# Shaping a nanobody against a cyanobacterial DUF1257 protein

An alanine sits in a short loop between two strands of the target, a DUF1257 domain-containing protein from Cyanobacteriota. It offers a binder just a methyl group and its backbone, while nearby lie a glutamine and several aspartates.

Target sequence: MSHFSTLRTKVTDAAILTSALNDLGISVQTDADVRGYNGQQIRADIVAVLEGEYDLGWSQNADGSFDLIADLWGVAKRHNQTELINSINQKYAINKTLSEVKRTGLNNANVSLVLQ

Starting nanobody (VHH): QVQLQESGGGLVQPGGSLRLSCSASGSVSNIYIMGWYRQALGKQRELVANIAKKGGTNYIDSVKGRFTISRDNAKNMVYLQMNSLKPEDTAVYFCNARARRADNPLERIDYWGQGTQVTVSS

The structures and binding effects described here are a model's predictions, presumably sensible but not measured. Numbering runs sequentially along each chain, without an antibody scheme. Every mutation is in the nanobody, and each variant is compared with the parent sequence, the best design up to that point.

## Ala52Lys, Arg100Asn and Arg108Glu

Ala52 in CDR2 rests against target Ala62. In CDR3, Arg100 hydrogen-bonds to target Asn61, and Arg108 forms salt bridges with target Asp31 and Asp45. What happens when all three change?

The variant is expected to reduce affinity, and it has no dependable predicted pose. Glutamate facing the aspartates would turn attraction into repulsion, and lysine may crowd Ala62, but the effects cannot be separated.

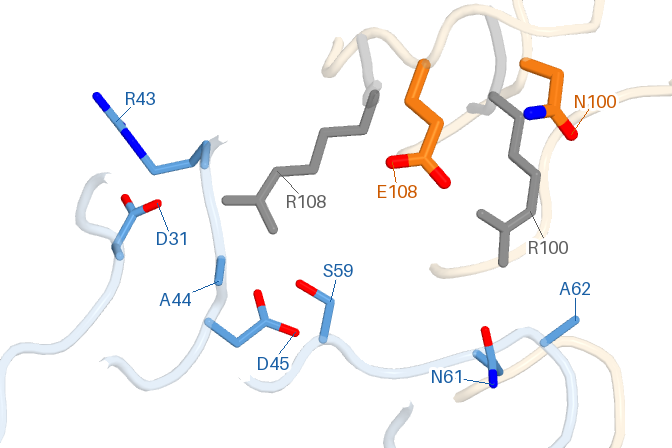
Arg108Glu and Arg100Asn overlaid on the parent's pose near target Asp31, Asp45 and Asn61, with old side chains gray, new ones orange and target residues blue. Each close-up shows one of several predicted models, with close polar atoms joined by dashes; some don't hold up in repeat predictions, and the text doesn't count them.

## Asn58Gln, Arg100Lys and Glu107Gln

Asn58 in CDR2 hydrogen-bonds to the backbone of target Ala14, and Arg100 to target Asn61. Glu107 in CDR3 has no lasting partner. How do these conservative swaps fare?

They are predicted to be helpful, and all three enter the parent sequence. Gln58 hydrogen-bonds to the target backbone at both Thr12 and Ala14 and lies against Phe66, while Lys100 and Gln107 make no persistent contact. Glutamine's longer reach is a plausible explanation, though it is not tested alone.

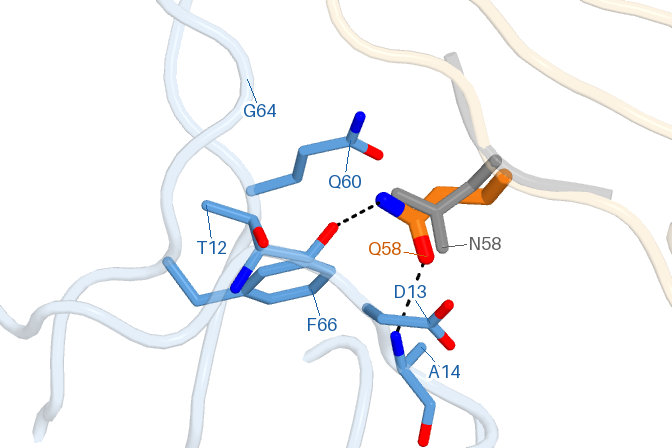
Asn58Gln with target Thr12, Ala14 and Phe66.

## Tyr32Asp, Ile33Val and Leu106Pro

In CDR1, Tyr32 lies against target Asn61 and Ala62, and Ile33 against target Gln60. Leu106 in CDR3 grazes target Thr6 and Ile42. Can smaller residues serve here?

This combination is predicted to be very harmful, leaving the placement of the nanobody uncertain. Trading an aromatic ring for a charge is the most drastic change, but any of the three could contribute.

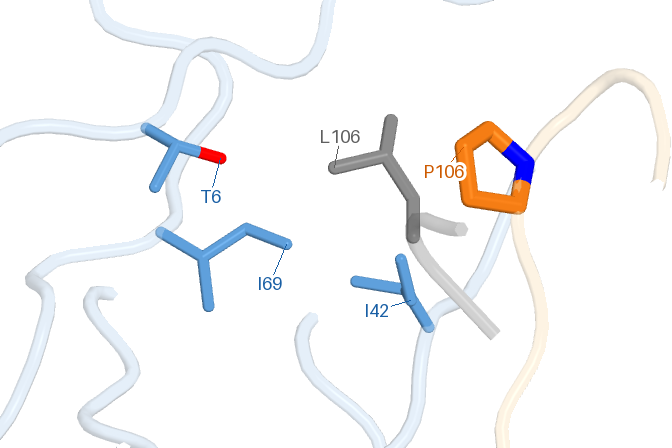
Leu106Pro overlaid on the parent's pose beside target Thr6 and Ile42.

## Tyr32Asp, Gly56Ala and Leu106Pro

Gly56 in CDR2 lightly brushes target Gln60 and Gly64. What if it gains a methyl group while Tyr32 (against target Asn61 and Ala62) and Leu106 (near target Thr6 and Ile42) change as before?

Affinity is expected to fall sharply, and no reliable complex emerges. Suspicion falls on the mutations shared with the previous variant, Tyr32Asp and Leu106Pro, without distinguishing between them.

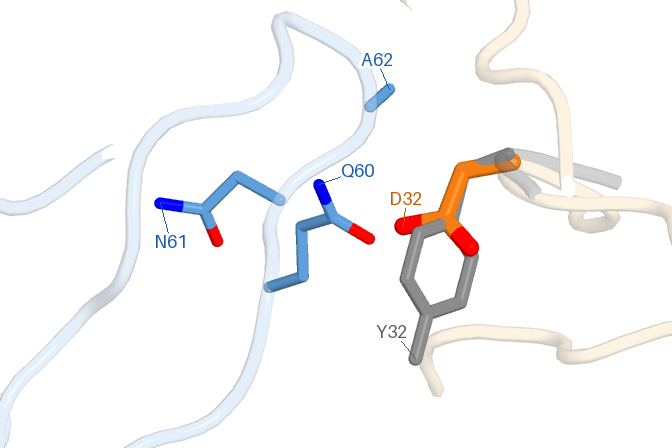
Tyr32Asp beside target Gln60, Asn61 and Ala62.

## Tyr32Pro, Lys54Ile and Arg98Tyr

Tyr32 covers target Asn61 and Ala62. Lys54 in CDR2 makes a backbone-to-backbone hydrogen bond with target Ala62 and leans on that residue and Asp63, while Arg98 in CDR3 forms a salt bridge with target Asp45. Do less polar replacements suit this surface?

The prediction is that they are very harmful, with no settled binding mode. Tyrosine cannot replace a salt bridge and proline may distort CDR1, so there are several possible causes.

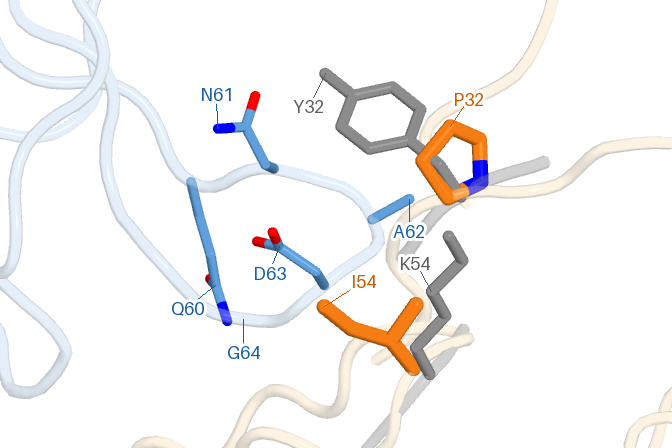
Lys54Ile and Tyr32Pro overlaid on the parent's pose around target Asn61, Ala62 and Asp63.

## Ala52Asn

Ala52 meets target Ala62, next to the nanobody's backbone hydrogen bonds to that residue. What does a somewhat larger, polar side chain do?

This mutation alone is expected to reduce affinity greatly, and the pose becomes unreliable. The likely reason is limited room where the two backbones approach, which would also fit the earlier loss with lysine here.

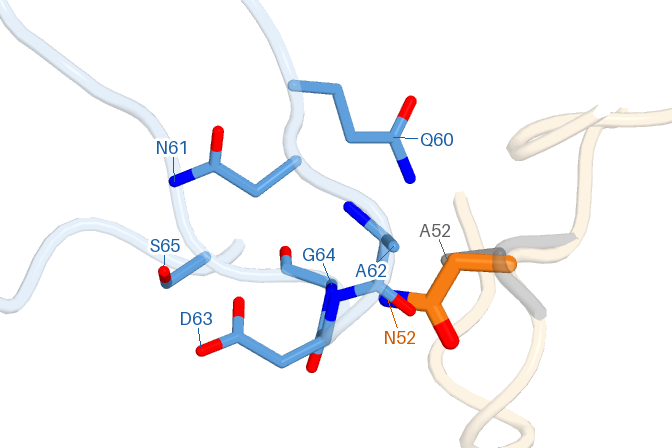
Ala52Asn overlaid on the parent's pose beside target Gln60 through Ser65.

## Tyr32Lys

The side chain of Tyr32 lies on target Asn61 and Ala62. With target Asp63 nearby, how does a positive charge compare?

Lysine is predicted to be very harmful, and the model cannot place the variant with confidence. A flexible, charged chain probably fails to reproduce the fit of tyrosine against this loop.

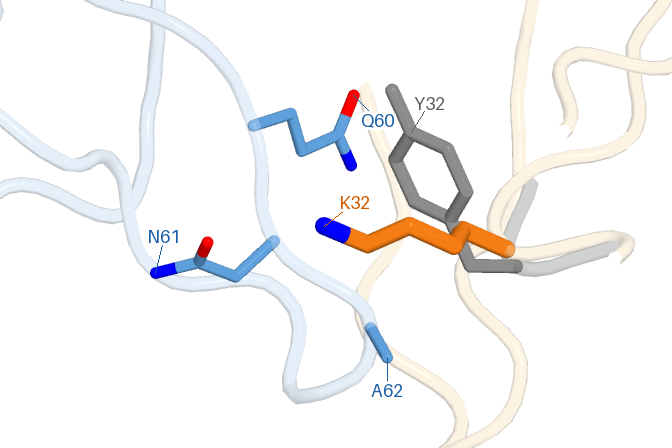
Tyr32Lys overlaid on the parent's pose beside target Asn61 and Ala62.

## Asn50Ile, Gly56Asp and Gln58Asn

Within CDR2, Asn50 hydrogen-bonds to target Gln60, Gly56 skims target Gln60 and Gly64, and Gln58 reaches target Thr12, Ala14 and Phe66. How does the interface respond to changing all three?

A large loss of affinity is expected, with no trustworthy pose. Isoleucine cannot make the side-chain hydrogen bond, and aspartate adds charge near an acidic loop. Asn58 supported a complex in the starting design, so the other two are likelier causes.

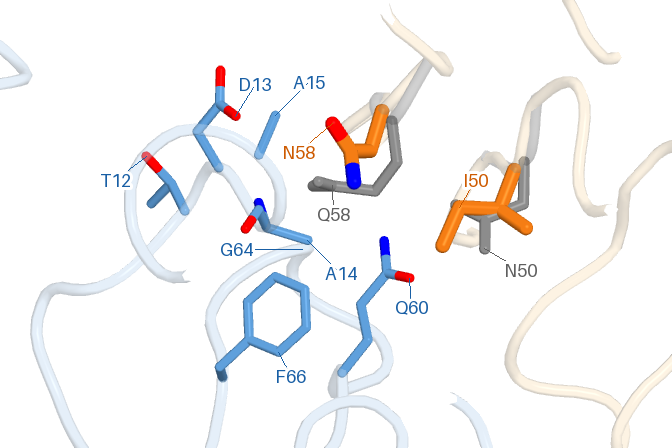
Gln58Asn and Asn50Ile overlaid on the parent's pose near target Thr12, Ala14, Gln60 and Phe66.

## Ile33Pro, Arg98Phe and Leu106His

Ile33 touches target Gln60, Arg98 pairs with target Asp45, and Leu106 just reaches target Thr6 and Ile42. What follows from putting a ring at each position?

The variant is predicted to be very harmful, and its docking is uncertain. Losing the charge opposite Asp45 and constraining CDR1 are both plausible reasons.

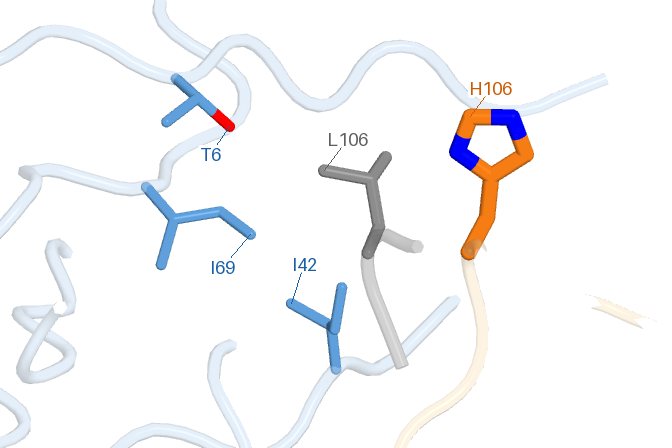
Leu106His overlaid on the parent's pose beside target Thr6 and Ile42.

## Ile33Arg, Asn50Tyr and Arg108Lys

Ile33 and Asn50 both contact target Gln60. Arg108 bridges target Asp31 and Asp45 and lies along target Arg43. What is the effect of bulkier residues at the first two positions and lysine at the third?

Together they are expected to reduce affinity markedly, and no clear pose remains. Gln60 may be crowded, and lysine keeps the charge but lacks arginine's broad hydrogen-bonding group.

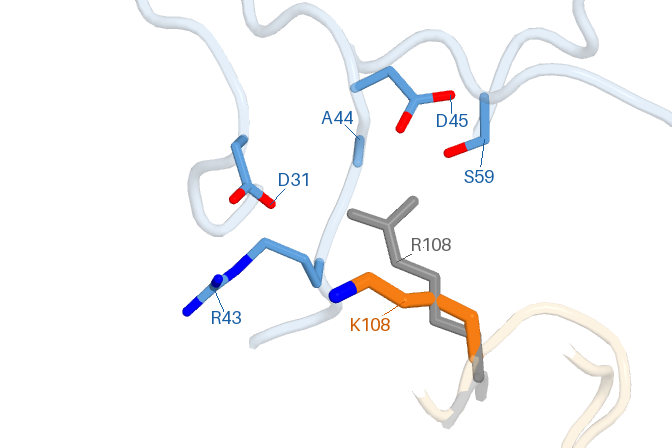
Arg108Lys overlaid on the parent's pose near target Asp31, Arg43 and Asp45.

## Ile33Pro, Arg98Lys and Arg108Phe

Ile33 sits against target Gln60. Both arginines pair with target Asp45, and Arg108 also contacts target Asp31 and Arg43. Can a lysine and a phenylalanine take over?

These mutations are predicted to be very harmful, giving no dependable complex. Weaker pairing with the aspartates is a reasonable inference, although Pro33 clouds the interpretation.

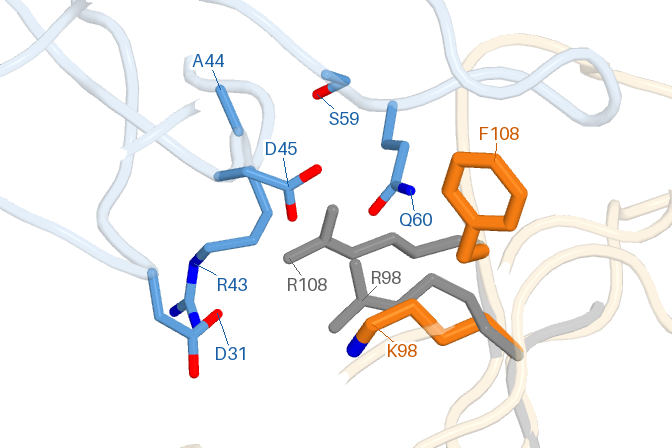
Arg108Phe and Arg98Lys overlaid on the parent's pose near target Asp31 and Asp45.

## Tyr32Asp

Tyr32 rests on target Asn61 and Ala62. What does aspartate do without accompanying mutations?

It is expected to reduce affinity severely, and again the pose is unresolved. This change is enough to account for both earlier losses involving it, so those say little about Ile33Val, Gly56Ala or Leu106Pro. With both charges faring badly, the loss of tyrosine itself is the likely problem.

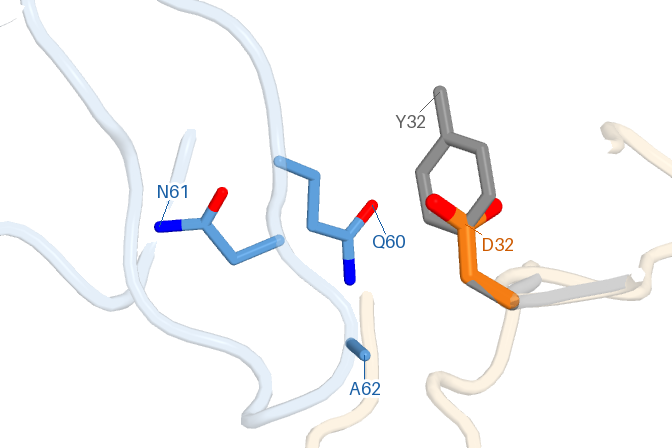
Tyr32Asp overlaid on the parent's pose beside target Asn61 and Ala62.

## Ile33Val, Gly56Ala and Ala102Arg

Ile33 contacts target Gln60, Gly56 brushes target Gln60 and Gly64, and Ala102 in CDR3 has no regular partner. What do two small adjustments and an added charge bring?

The variant is expected to enhance affinity and becomes the parent sequence. Val33 still meets Gln60, Ala56 grazes target Asp63 and Gly64, and Arg102 makes no steady contact. Elsewhere, target Asp31 gains a hydrogen bond from framework Tyr37 and a salt bridge from Arg98. The nanobody may sit a little differently, but no single mutation can be credited.

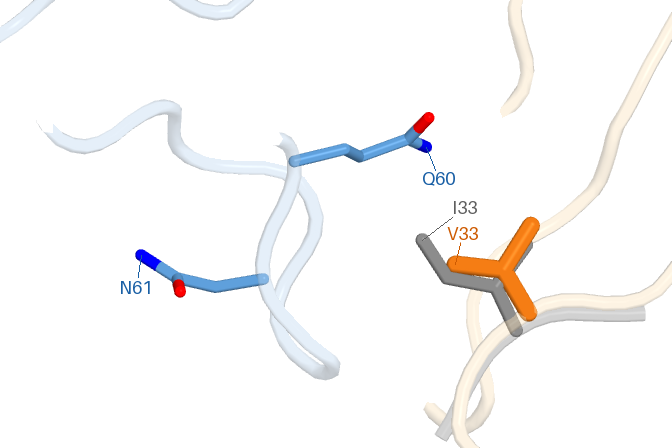
Ile33Val beside target Gln60 and Asn61.

## Tyr32Gly, Tyr59Asp and Leu106Val

In this parent, Tyr32 lies on target Ala62, Tyr59 in CDR2 just touches target Ala15, and Leu106 rests on target Thr6. What happens when all three shrink?

The result is predicted to be very harmful, with no reliable placement. Stripping the side chain from position 32 is the leading suspect, though the other mutations may add to the loss.

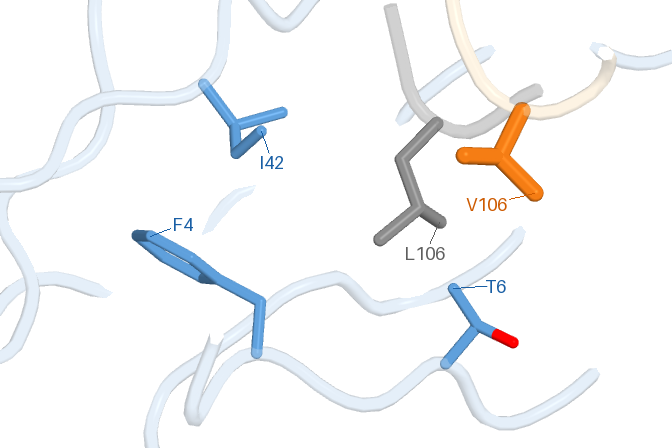
Leu106Val overlaid on the parent's pose near target Phe4, Thr6 and Ile42.

## Lys54Ala

Lys54 hydrogen-bonds backbone to backbone with target Ala62 and leans on target Asp63. How much does its long, charged side chain matter?

The mutation is predicted to be harmless but no improvement, so the parent keeps lysine. Ala54 retains both the hydrogen bond and the Asp63 contact, suggesting that this position works mainly through its backbone.

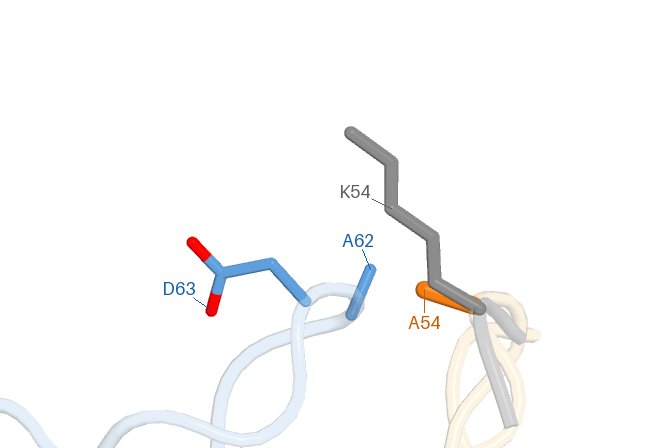
Lys54Ala beside target Ala62 and Asp63.

## Tyr32Phe, Leu106Phe and Gln107Glu

Tyr32 touches target Ala62, Leu106 touches target Thr6, and Gln107 now lies against target Ile42. How do two phenylalanines and a restored glutamate compare?

Affinity is expected to drop steeply, and the binding mode is uncertain. The tyrosine hydroxyl may matter, although the known contacts do not show why. Bulk at 106 or charge beside Ile42 could equally be responsible.

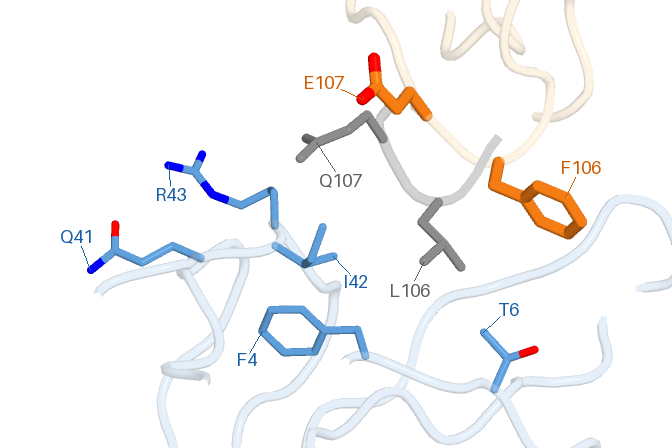
Leu106Phe and Gln107Glu overlaid on the parent's pose near target Thr6 and Ile42.

## Leu106Pro

Leu106 rests on target Thr6 and follows Pro105 in CDR3. What does a second proline do on its own?

It is predicted to be helpful and joins the parent sequence. Pro106 only grazes target Ile42, but Pro105 now settles against that residue. Consecutive prolines may hold CDR3 in a favorable shape, a benefit that Tyr32Asp could have masked earlier.

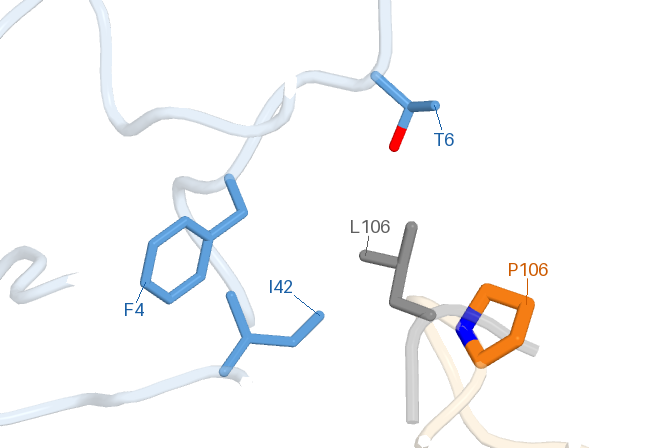
Leu106Pro near target Phe4, Thr6 and Ile42.

## Tyr32Lys

Tyr32 still sits against target Ala62. How does lysine fare here in the current parent sequence?

Once more it is predicted to be very harmful, with no convincing pose. The gains elsewhere apparently cannot compensate for losing tyrosine's fit.

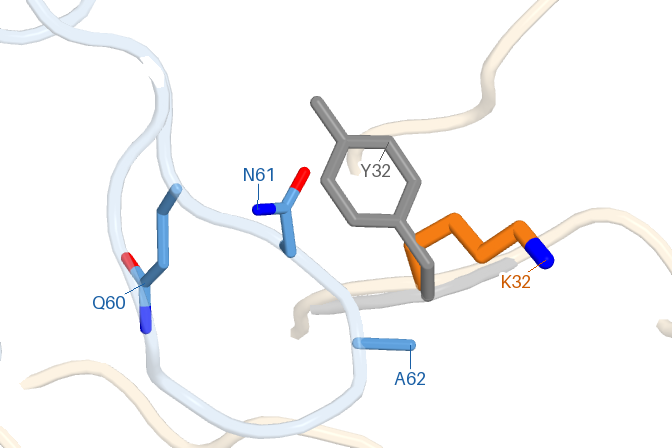
Tyr32Lys overlaid on the parent's pose beside target Gln60, Asn61 and Ala62.

## What this target wants

The best design carries Ile33Val, Gly56Ala, Asn58Gln, Arg100Lys, Ala102Arg, Leu106Pro and Glu107Gln. It is predicted to be far better than the start, with a confidently modelled interface.

Final nanobody: QVQLQESGGGLVQPGGSLRLSCSASGSVSNIYVMGWYRQALGKQRELVANIAKKGATQYIDSVKGRFTISRDNAKNMVYLQMNSLKPEDTAVYFCNARAKRRDNPPQRIDYWGQGTQVTVSS

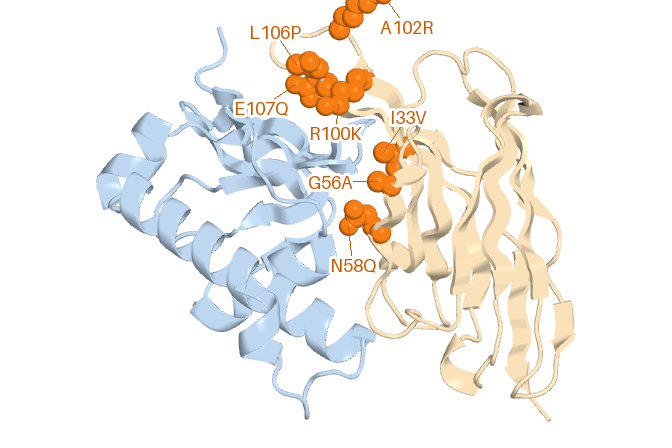
The final complex, with the target pale blue, the nanobody pale orange and side chains that differ from the start as orange spheres.

Around target Ala62, the predictions favor tyrosine at nanobody position 32, a small alanine at 52, and backbone hydrogen bonds from 53 and 54, where the Lys54 side chain appears dispensable. Beside target Gln60 they favor a modest branched residue such as Val33 and the hydrogen-bonding Asn50.

Target Asp31 and Asp45 are best served in these models by Arg98 and Arg108, with Tyr37 also bonding to Asp31. The arginines are only replaced in combinations, so their individual importance is inferred. Nanobody Gln58 reaches the target backbone at Thr12 and Ala14, framework Lys64 pairs with target Asp13, and proline at 106 appears to help Pro105 meet target Ile42.

The predictions argue most clearly against replacing Tyr32 or enlarging Ala52. Less directly, they discourage crowding target Gln60 or giving up the arginines that face the aspartates.